Q: What surface of the target does this binder cover?

A: A patch of strands, loops and a little helix, mixing hydrophobic and charged side chains, on the transport-associated OB type 1 domain-containing protein from Campylobacter ureolyticus. All structures and binding outcomes here are computed predictions, not assay measurements.

Q: The target's sequence is: MNKIKAKVTNIKECGDLSHLFLDSCIGNLSLVMLSADFDIGDEIEIGFKESVVAVLVGKCDTLSYSNQIKVIINLVEMGEILTKICGIYKSSNVEIISLITTNSAKRLNLKSGDEATFLIKATDMFVV

The 64-residue minibinder starts as: QSRIEKLKQLIRKEQEKNKGASFGVQIIFELALKEADYLLLIDDPEKRDANAQKVYEKLQKQIQ

Predicted complex (target, then binder):
């Protein structure tokens, strides 16, 4: 599981849904949760599964992913079915792990040193 | 782990009772199930139990 410390910078609420906006060592993030009991300025820890991290090679500004984290690929560990991708967020040296199919990793031709963007939906992040 | 499974069973039971409800109500139960699943990723048992209680309390507000 990926874990990142973050600070709440804004909260939007509609009924029992809260959309939290966060500042972190890997940039600006957001998540959706039930009825957040936080204030702006609160420091929290967030988590997301490695399996929900998608990988973009190249540039695209027409994606619905709220969390778009630019990384340098550090390690590619290919299994027969699944491939583990370690990306490093340059300014903080924070490691983020993505788990994708080996077929996808081969199609994307992912190699150490490549630039990529890790993509995580706001609904796939949670507060630890 | 059995506490989290009991919580998930409660959420699913309430979700079924509310099957015909609005999208806004249905998404609450889907998010509660997601939050309950994330509890399995927390190593600290005290933090895990505290967060499970928070999920339960959020759900209680919906079924009142």
């Amino acid at each position: 599981m990926n874990k990142i410390k973050a600070k709440v910078t804004n909260i939007k609420e509609c009924g029992d849904l809260s959309h939290l906006f966060l500042d972190s060592c890997i940039g600006n993030l957001s998540l959706v949760m039930l009825s957040a009991d936080f204030d702006i300025g609160d420091e929290i820890e967030i988590g997301f599964k490695e399996s929900v991290v998608a990988v973009l090679v190249g540039k695209c500004d027409t994606l619905s992913y709220s969390n778009q984290i630019k990384v340098i690929i550090n390690l590619v560990e290919m299994g027969e079915i699944l491939t583990k991708i370690c990306g490093i967020y340059k300014s903080s040296n924070v490691e983020i792990i993505s788990l994708i199919t080996t077929n996808s990793a081969k199609r994307l031709n992912l190699k150490s040193g490549d630039e990529a963007t890790f993509l995580i939906k706001a609904t796939d992040m949670f507060v630890v | 782990q059995s506490r989290i499974e009991k919580l998930k069973q409660l959420i699913r039971k309430e979700q079924e009772k509310n099957k015909g409800a609005s999208f806004g109500v249905q998404i609450i139960f889907e998010l509660a199930l997601k939050e309950a699943d994330y509890l399995l990723l927390i190593d600290d048992p005290e933090k895990r139990d505290a967060n499970a209680q928070k999920v339960y309390e959020k759900l209680q507000k919906q079924i009142q």

What is each mutant compared with?

A: The parent sequence, meaning the best design so far, on which that mutant is built.

Q: Is binding stronger or weaker with Tyr38→Ser, in the binder's second helix?

A: Neither; it is predicted to be about equal, so the parent sequence stays. Tyr38 rests against the target's Lys49 and Phe126. The mutant has no reliable pose, but the tie suggests the ring is dispensable.

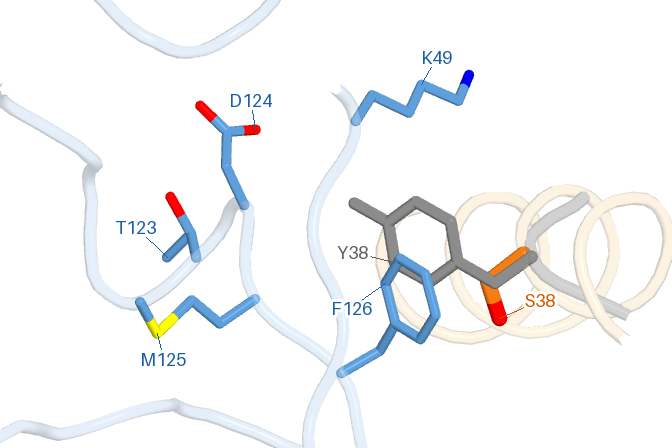
Tyr38→Ser, with the old side chain gray, the new one orange, and target residues including Lys49 and Phe126 blue. These views use one predicted model apiece and draw its polar contacts as dashes; the text goes by what most predictions agree on, which may be fewer bonds.

Q: Is binding impaired by Ile28→Glu, in the same helix?

A: Yes, predicted binding is impaired. Ile28 lies against the target's Asp16 and Leu34. Glutamate's placement is uncertain, but its negative charge may be repelled by that aspartate.

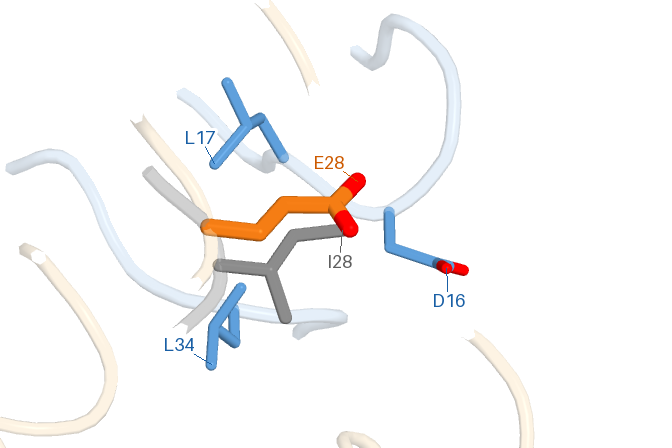
Ile28→Glu beside the target's Asp16, Leu17 and Leu34.

Q: Is binding gained or reduced with Lys34→Tyr, also in helix two?

A: Reduced, by prediction. The lysine hydrogen-bonds to the backbone of target Thr123 and forms a salt bridge with target Asp124. The mutant cannot be placed confidently, but tyrosine lacks the charge for that bridge.

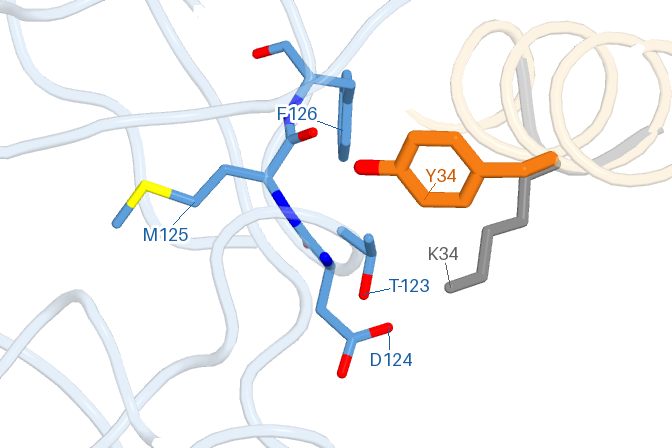
Lys34→Tyr, laid onto the parent sequence's pose, near the target's Thr123 and Asp124.

Q: Is pairing Lys34→Ser with Lys47→Trp bad news for binding?

A: Yes, modelled binding suffers. Serine cannot keep the salt bridge either, while Lys47, in helix three, only grazes target Val128 beforehand. With both changed and no dependable pose, the blame cannot be divided.

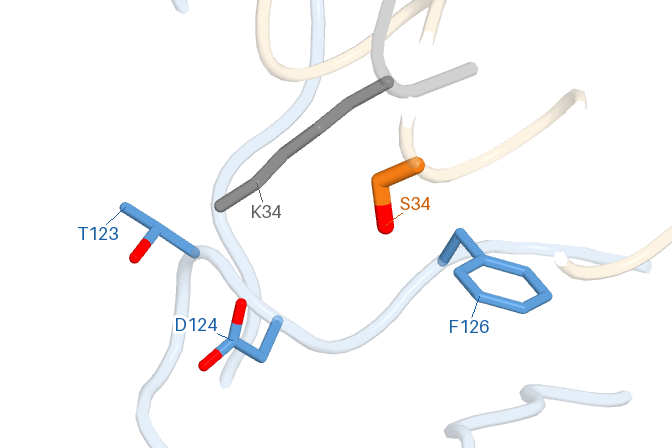
Lys34→Ser with the target's Thr123, Asp124 and Phe126.

Q: If Leu31→Phe is made in helix two, does binding suffer?

A: No, it is predicted to improve, and this mutant becomes the parent sequence. Leucine meets only the target's Leu34; phenylalanine also reaches its Leu17, Val32 and Thr123. The larger ring seems to fill a mostly hydrophobic hollow.

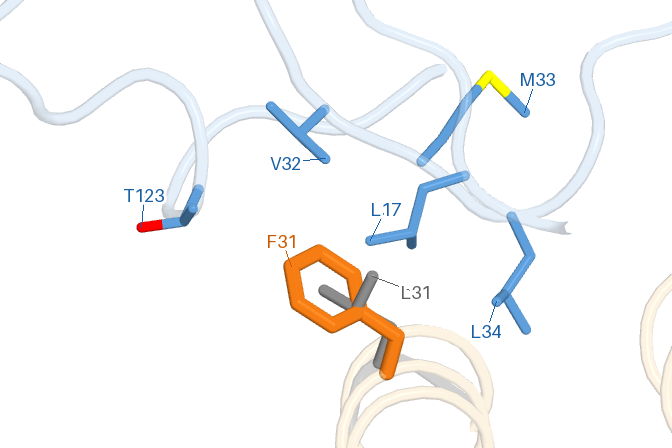
Leu31→Phe among the target's Leu17, Val32, Leu34 and Thr123.

Q: Do Lys58→Pro and Gln62→Lys together, in helix three, disrupt association?

A: Yes, computed association is weakened. Lys58 hydrogen-bonds to the target's Leu34 backbone and lies along Leu34 and Ser35; proline touches target Asp16 instead and may distort the helix. Position 62 skims that aspartate either way. New contacts elsewhere, with the target's Leu17, Met33 and Val127, apparently fail to compensate.

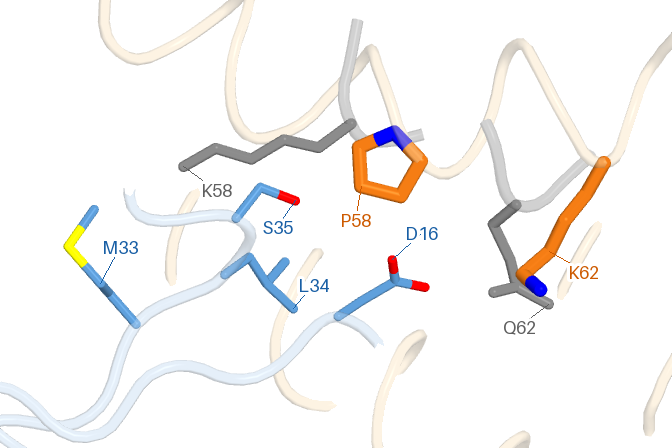
Lys58→Pro and Gln62→Lys near the target's Asp16, Leu34 and Ser35.

Q: Stronger or weaker with Lys34→Gln?

A: Weaker, in the prediction. Glutamine keeps the hydrogen bond to target Thr123 but loses the salt bridge to target Asp124. That points to the positive charge, which tyrosine and serine also lack.

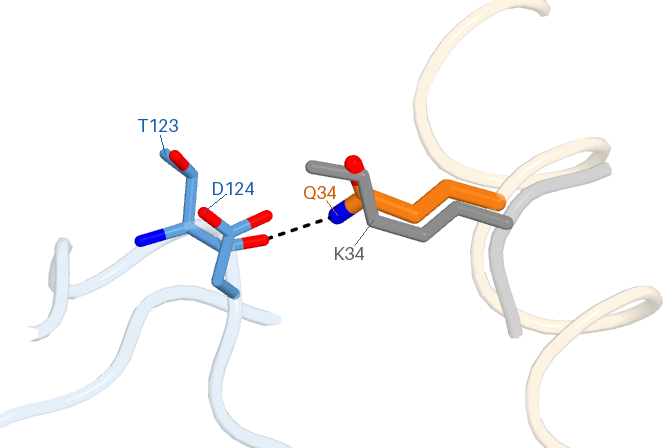
Lys34→Gln beside the target's Thr123 and Asp124.

Q: Does Glu35→Gly, in helix two, impair binding?

A: Yes, predicted binding is severely impaired. Glu35 sits against target Leu34 and hydrogen-bonds to its backbone. The mutant's pose is uncertain, but glycine removes the side chain and may also loosen the helix.

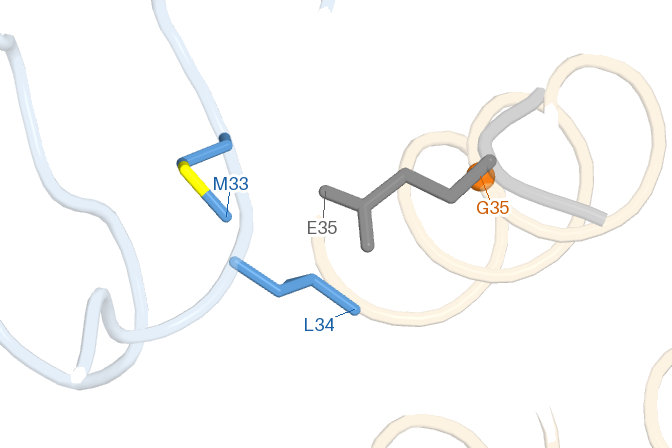
Glu35→Gly with the target's Met33 and Leu34.

Q: Is binding gained or reduced with Ile28→Thr?

A: Neither; it is computed to be about unchanged, and isoleucine stays. Threonine gives up target Leu34 but adds a hydrogen bond to target Asp16, while binder Ile27 picks up target Leu17. The exchange seems roughly even.

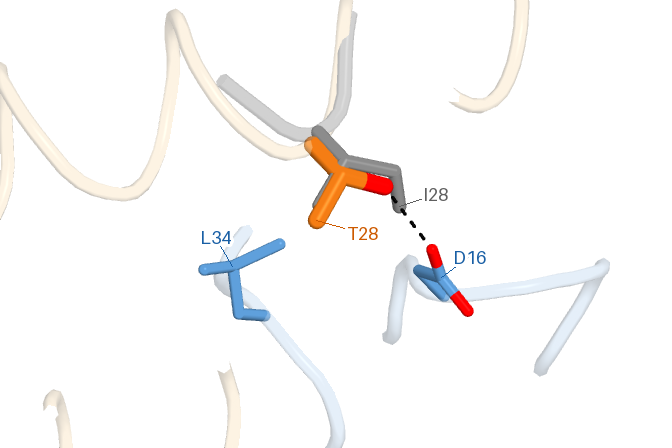
Ile28→Thr near the target's Asp16 and Leu34.

Q: Is Ala32→Phe, in helix two, bad news?

A: No, good news: predicted binding rises, and the substitution is kept. Alanine hardly reaches target Leu34, whereas phenylalanine presses against it, probably burying more hydrophobic surface. Binder Ile28 also gains contact with target Leu17.

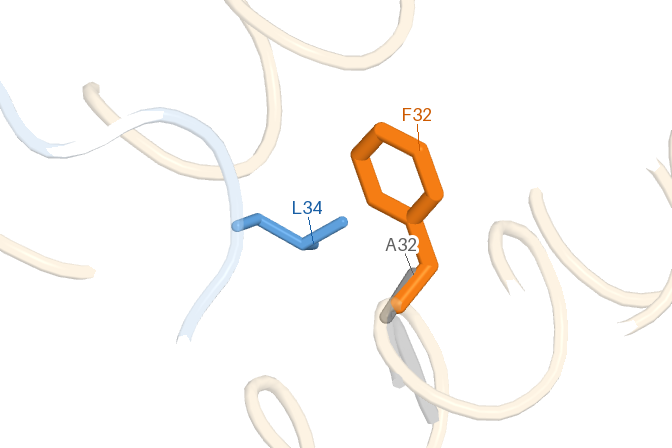
Ala32→Phe beside the target's Leu34.

Q: If Phe31→Ile is made, does binding suffer?

A: Yes, it is expected to suffer greatly. Isoleucine still touches the target's Leu17 and Leu34 but misses its Val32. As with the original leucine, being hydrophobic seems insufficient without the ring's reach.

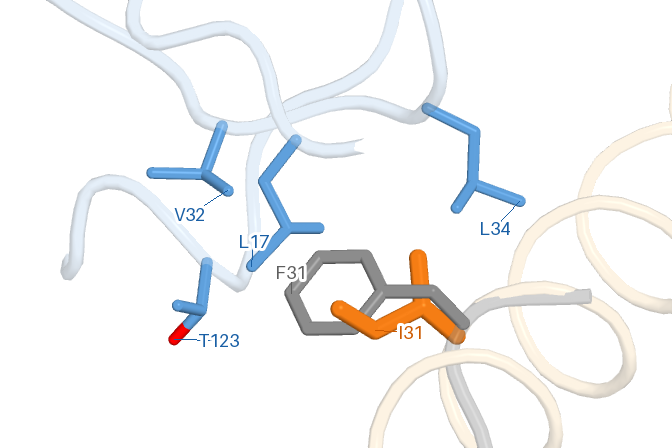
Phe31→Ile among the target's Leu17, Val32, Leu34 and Thr123.

Q: Does Gln62→Phe disrupt association?

A: No, modelled association is promoted, and Phe62 joins the parent sequence. Glutamine only brushes target Asp16, while the ring settles against it, perhaps by offering a broader surface. Binder Lys58 also gains a hydrogen bond to the target's Ser35 backbone.

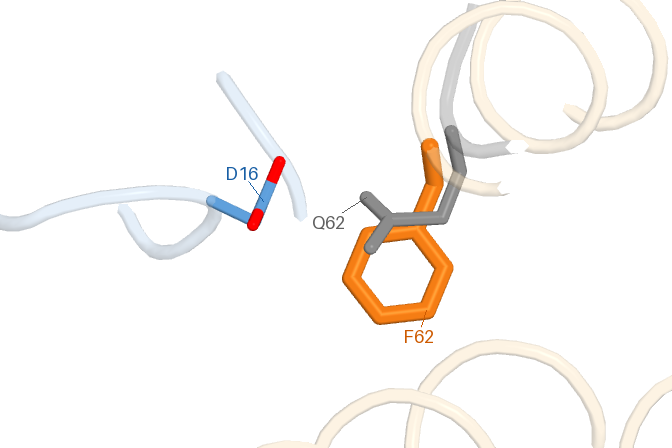
Gln62→Phe next to the target's Asp16.

Q: Stronger or weaker with Tyr38→Asp plus Val55→Leu?

A: Stronger, by prediction, and both carry forward. In this parent sequence Tyr38 hydrogen-bonds to the target's Thr123 backbone and touches its Phe126; aspartate keeps only the latter contact. In helix three, Leu55 just reaches target Leu34, where valine has no consistent contact. These contacts do not clearly explain the gain, and neither substitution can be credited alone.

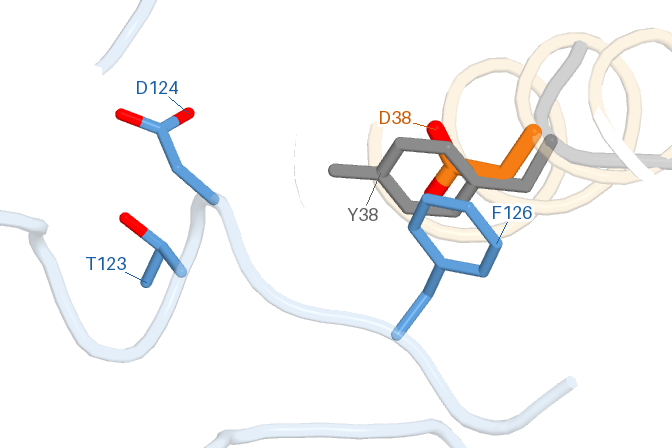
Tyr38→Asp with the target's Thr123, Asp124 and Phe126.

Q: Is binding impaired by Lys58→Thr?

A: Yes, computed binding is impaired. Lysine's hydrogen bond and packing with target Leu34 disappear, leaving a faint touch on target Ser35. Threonine is probably too short.

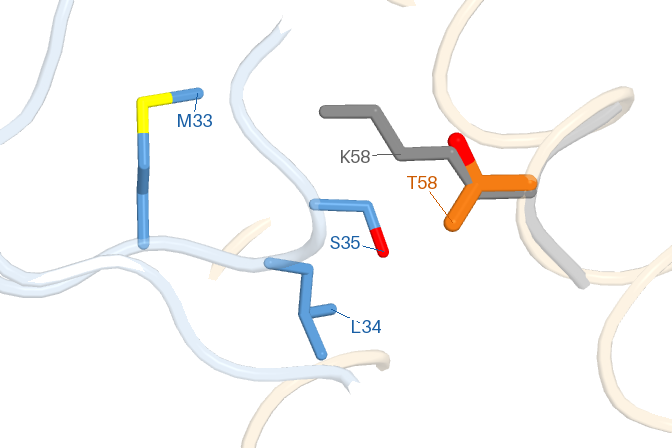
Lys58→Thr near the target's Met33, Leu34 and Ser35.

Q: Is binding gained or reduced with Lys58→Gln?

A: Reduced, the predictions say. Glutamine hydrogen-bonds to the target's Ser35 backbone but lets go of its Leu34. Binder Ile28 also loses that leucine, and binder Phe31 trades target Thr123 for Met33. Every replacement for Lys58 abandons target Leu34, a plausible shared cause.

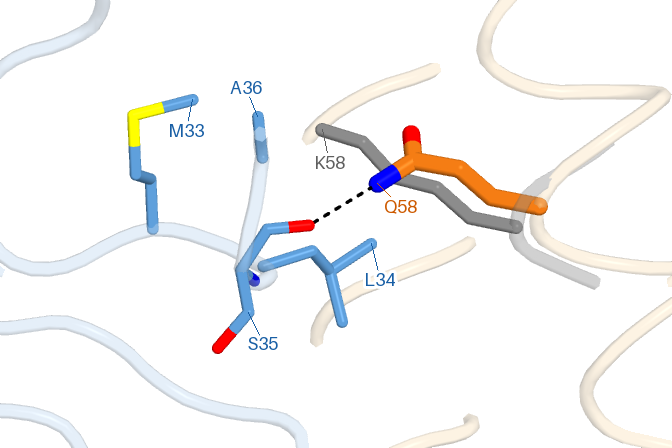
Lys58→Gln with the target's Met33, Leu34, Ser35 and Ala36.

Q: Are Ile28→Ser and Phe62→Tyr together bad news?

A: No, the predicted news is neutral, and neither is kept. Both new hydroxyls hydrogen-bond to target Asp16, but position 28 loses the target's Leu17 and Leu34. Elsewhere, binder Lys47 leaves target Val128 for a salt bridge with target Glu45, binder Lys61 pairs with target Asp16, and binder Asn51 bonds to the target's Val127 backbone. Polar gains may offset lost packing.

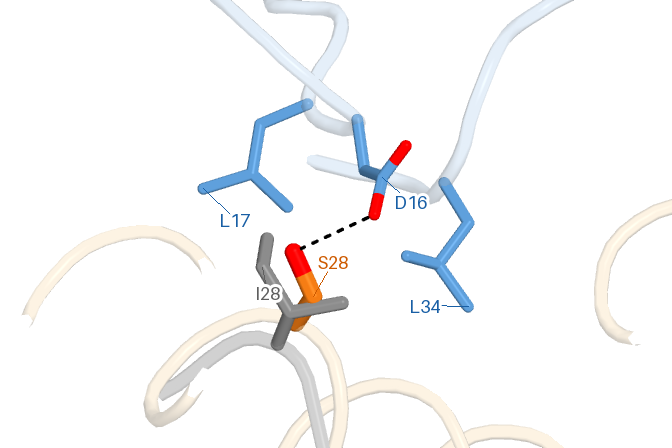
Ile28→Ser beside the target's Asp16, Leu17 and Leu34.

Q: If Glu35→Ile is made, does binding suffer?

A: Yes, modelled binding suffers badly. Isoleucine loses the backbone hydrogen bond to target Leu34 and scarcely meets that residue, which binder Ile28 also loses. Contacts gained elsewhere, with the target's Met33 and Glu45, do not rescue it. Together with the glycine mutant, this suggests that glutamate's reach and polar tip matter.

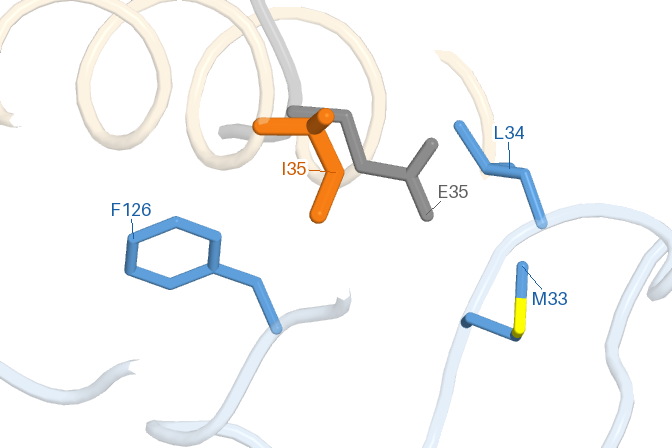
Glu35→Ile near the target's Met33, Leu34 and Phe126.

Q: Which design is best overall?

A: The one carrying Leu31→Phe, Ala32→Phe, Tyr38→Asp, Val55→Leu and Gln62→Phe. Its predicted binding is far better than the starting design's, and its interface is confidently modelled.

Its sequence is: QSRIEKLKQLIRKEQEKNKGASFGVQIIFEFFLKEADDLLLIDDPEKRDANAQKLYEKLQKFIQ

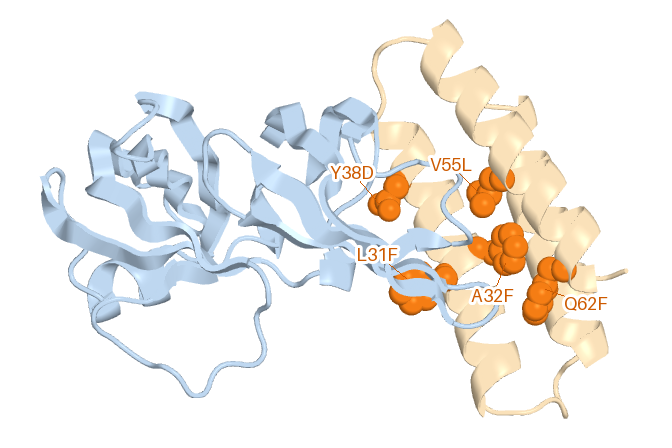
The whole final complex, with the target pale blue, the binder pale orange, and side chains that differ from the start as orange spheres.

Q: What does this target want from a binder?

A: The predictions favor surrounding the target's Leu34. On the binder, that means phenylalanine at 31, reaching on to the target's Leu17 and Val32, another at 32, and Glu35 and Lys58 hydrogen-bonding to the backbone of target Leu34. They also favor a ring at binder position 62 against target Asp16, and the binder's Asp38 and Leu55 as a pair. Binder position 28 accepts isoleucine or threonine, and serine at least alongside Tyr62.

The binder's Leu41, Ile42 and Asp43 extend the modelled interface to the target's Phe126, Val128 and Lys3 respectively, though no mutant tests them. Lysine is favored at binder position 34 wherever it is varied, although its salt bridge is not among the final design's contacts.

The predictions argue against glutamate at binder position 28, against shorter side chains at 58, and most strongly against replacing Glu35 or giving up the ring at 31.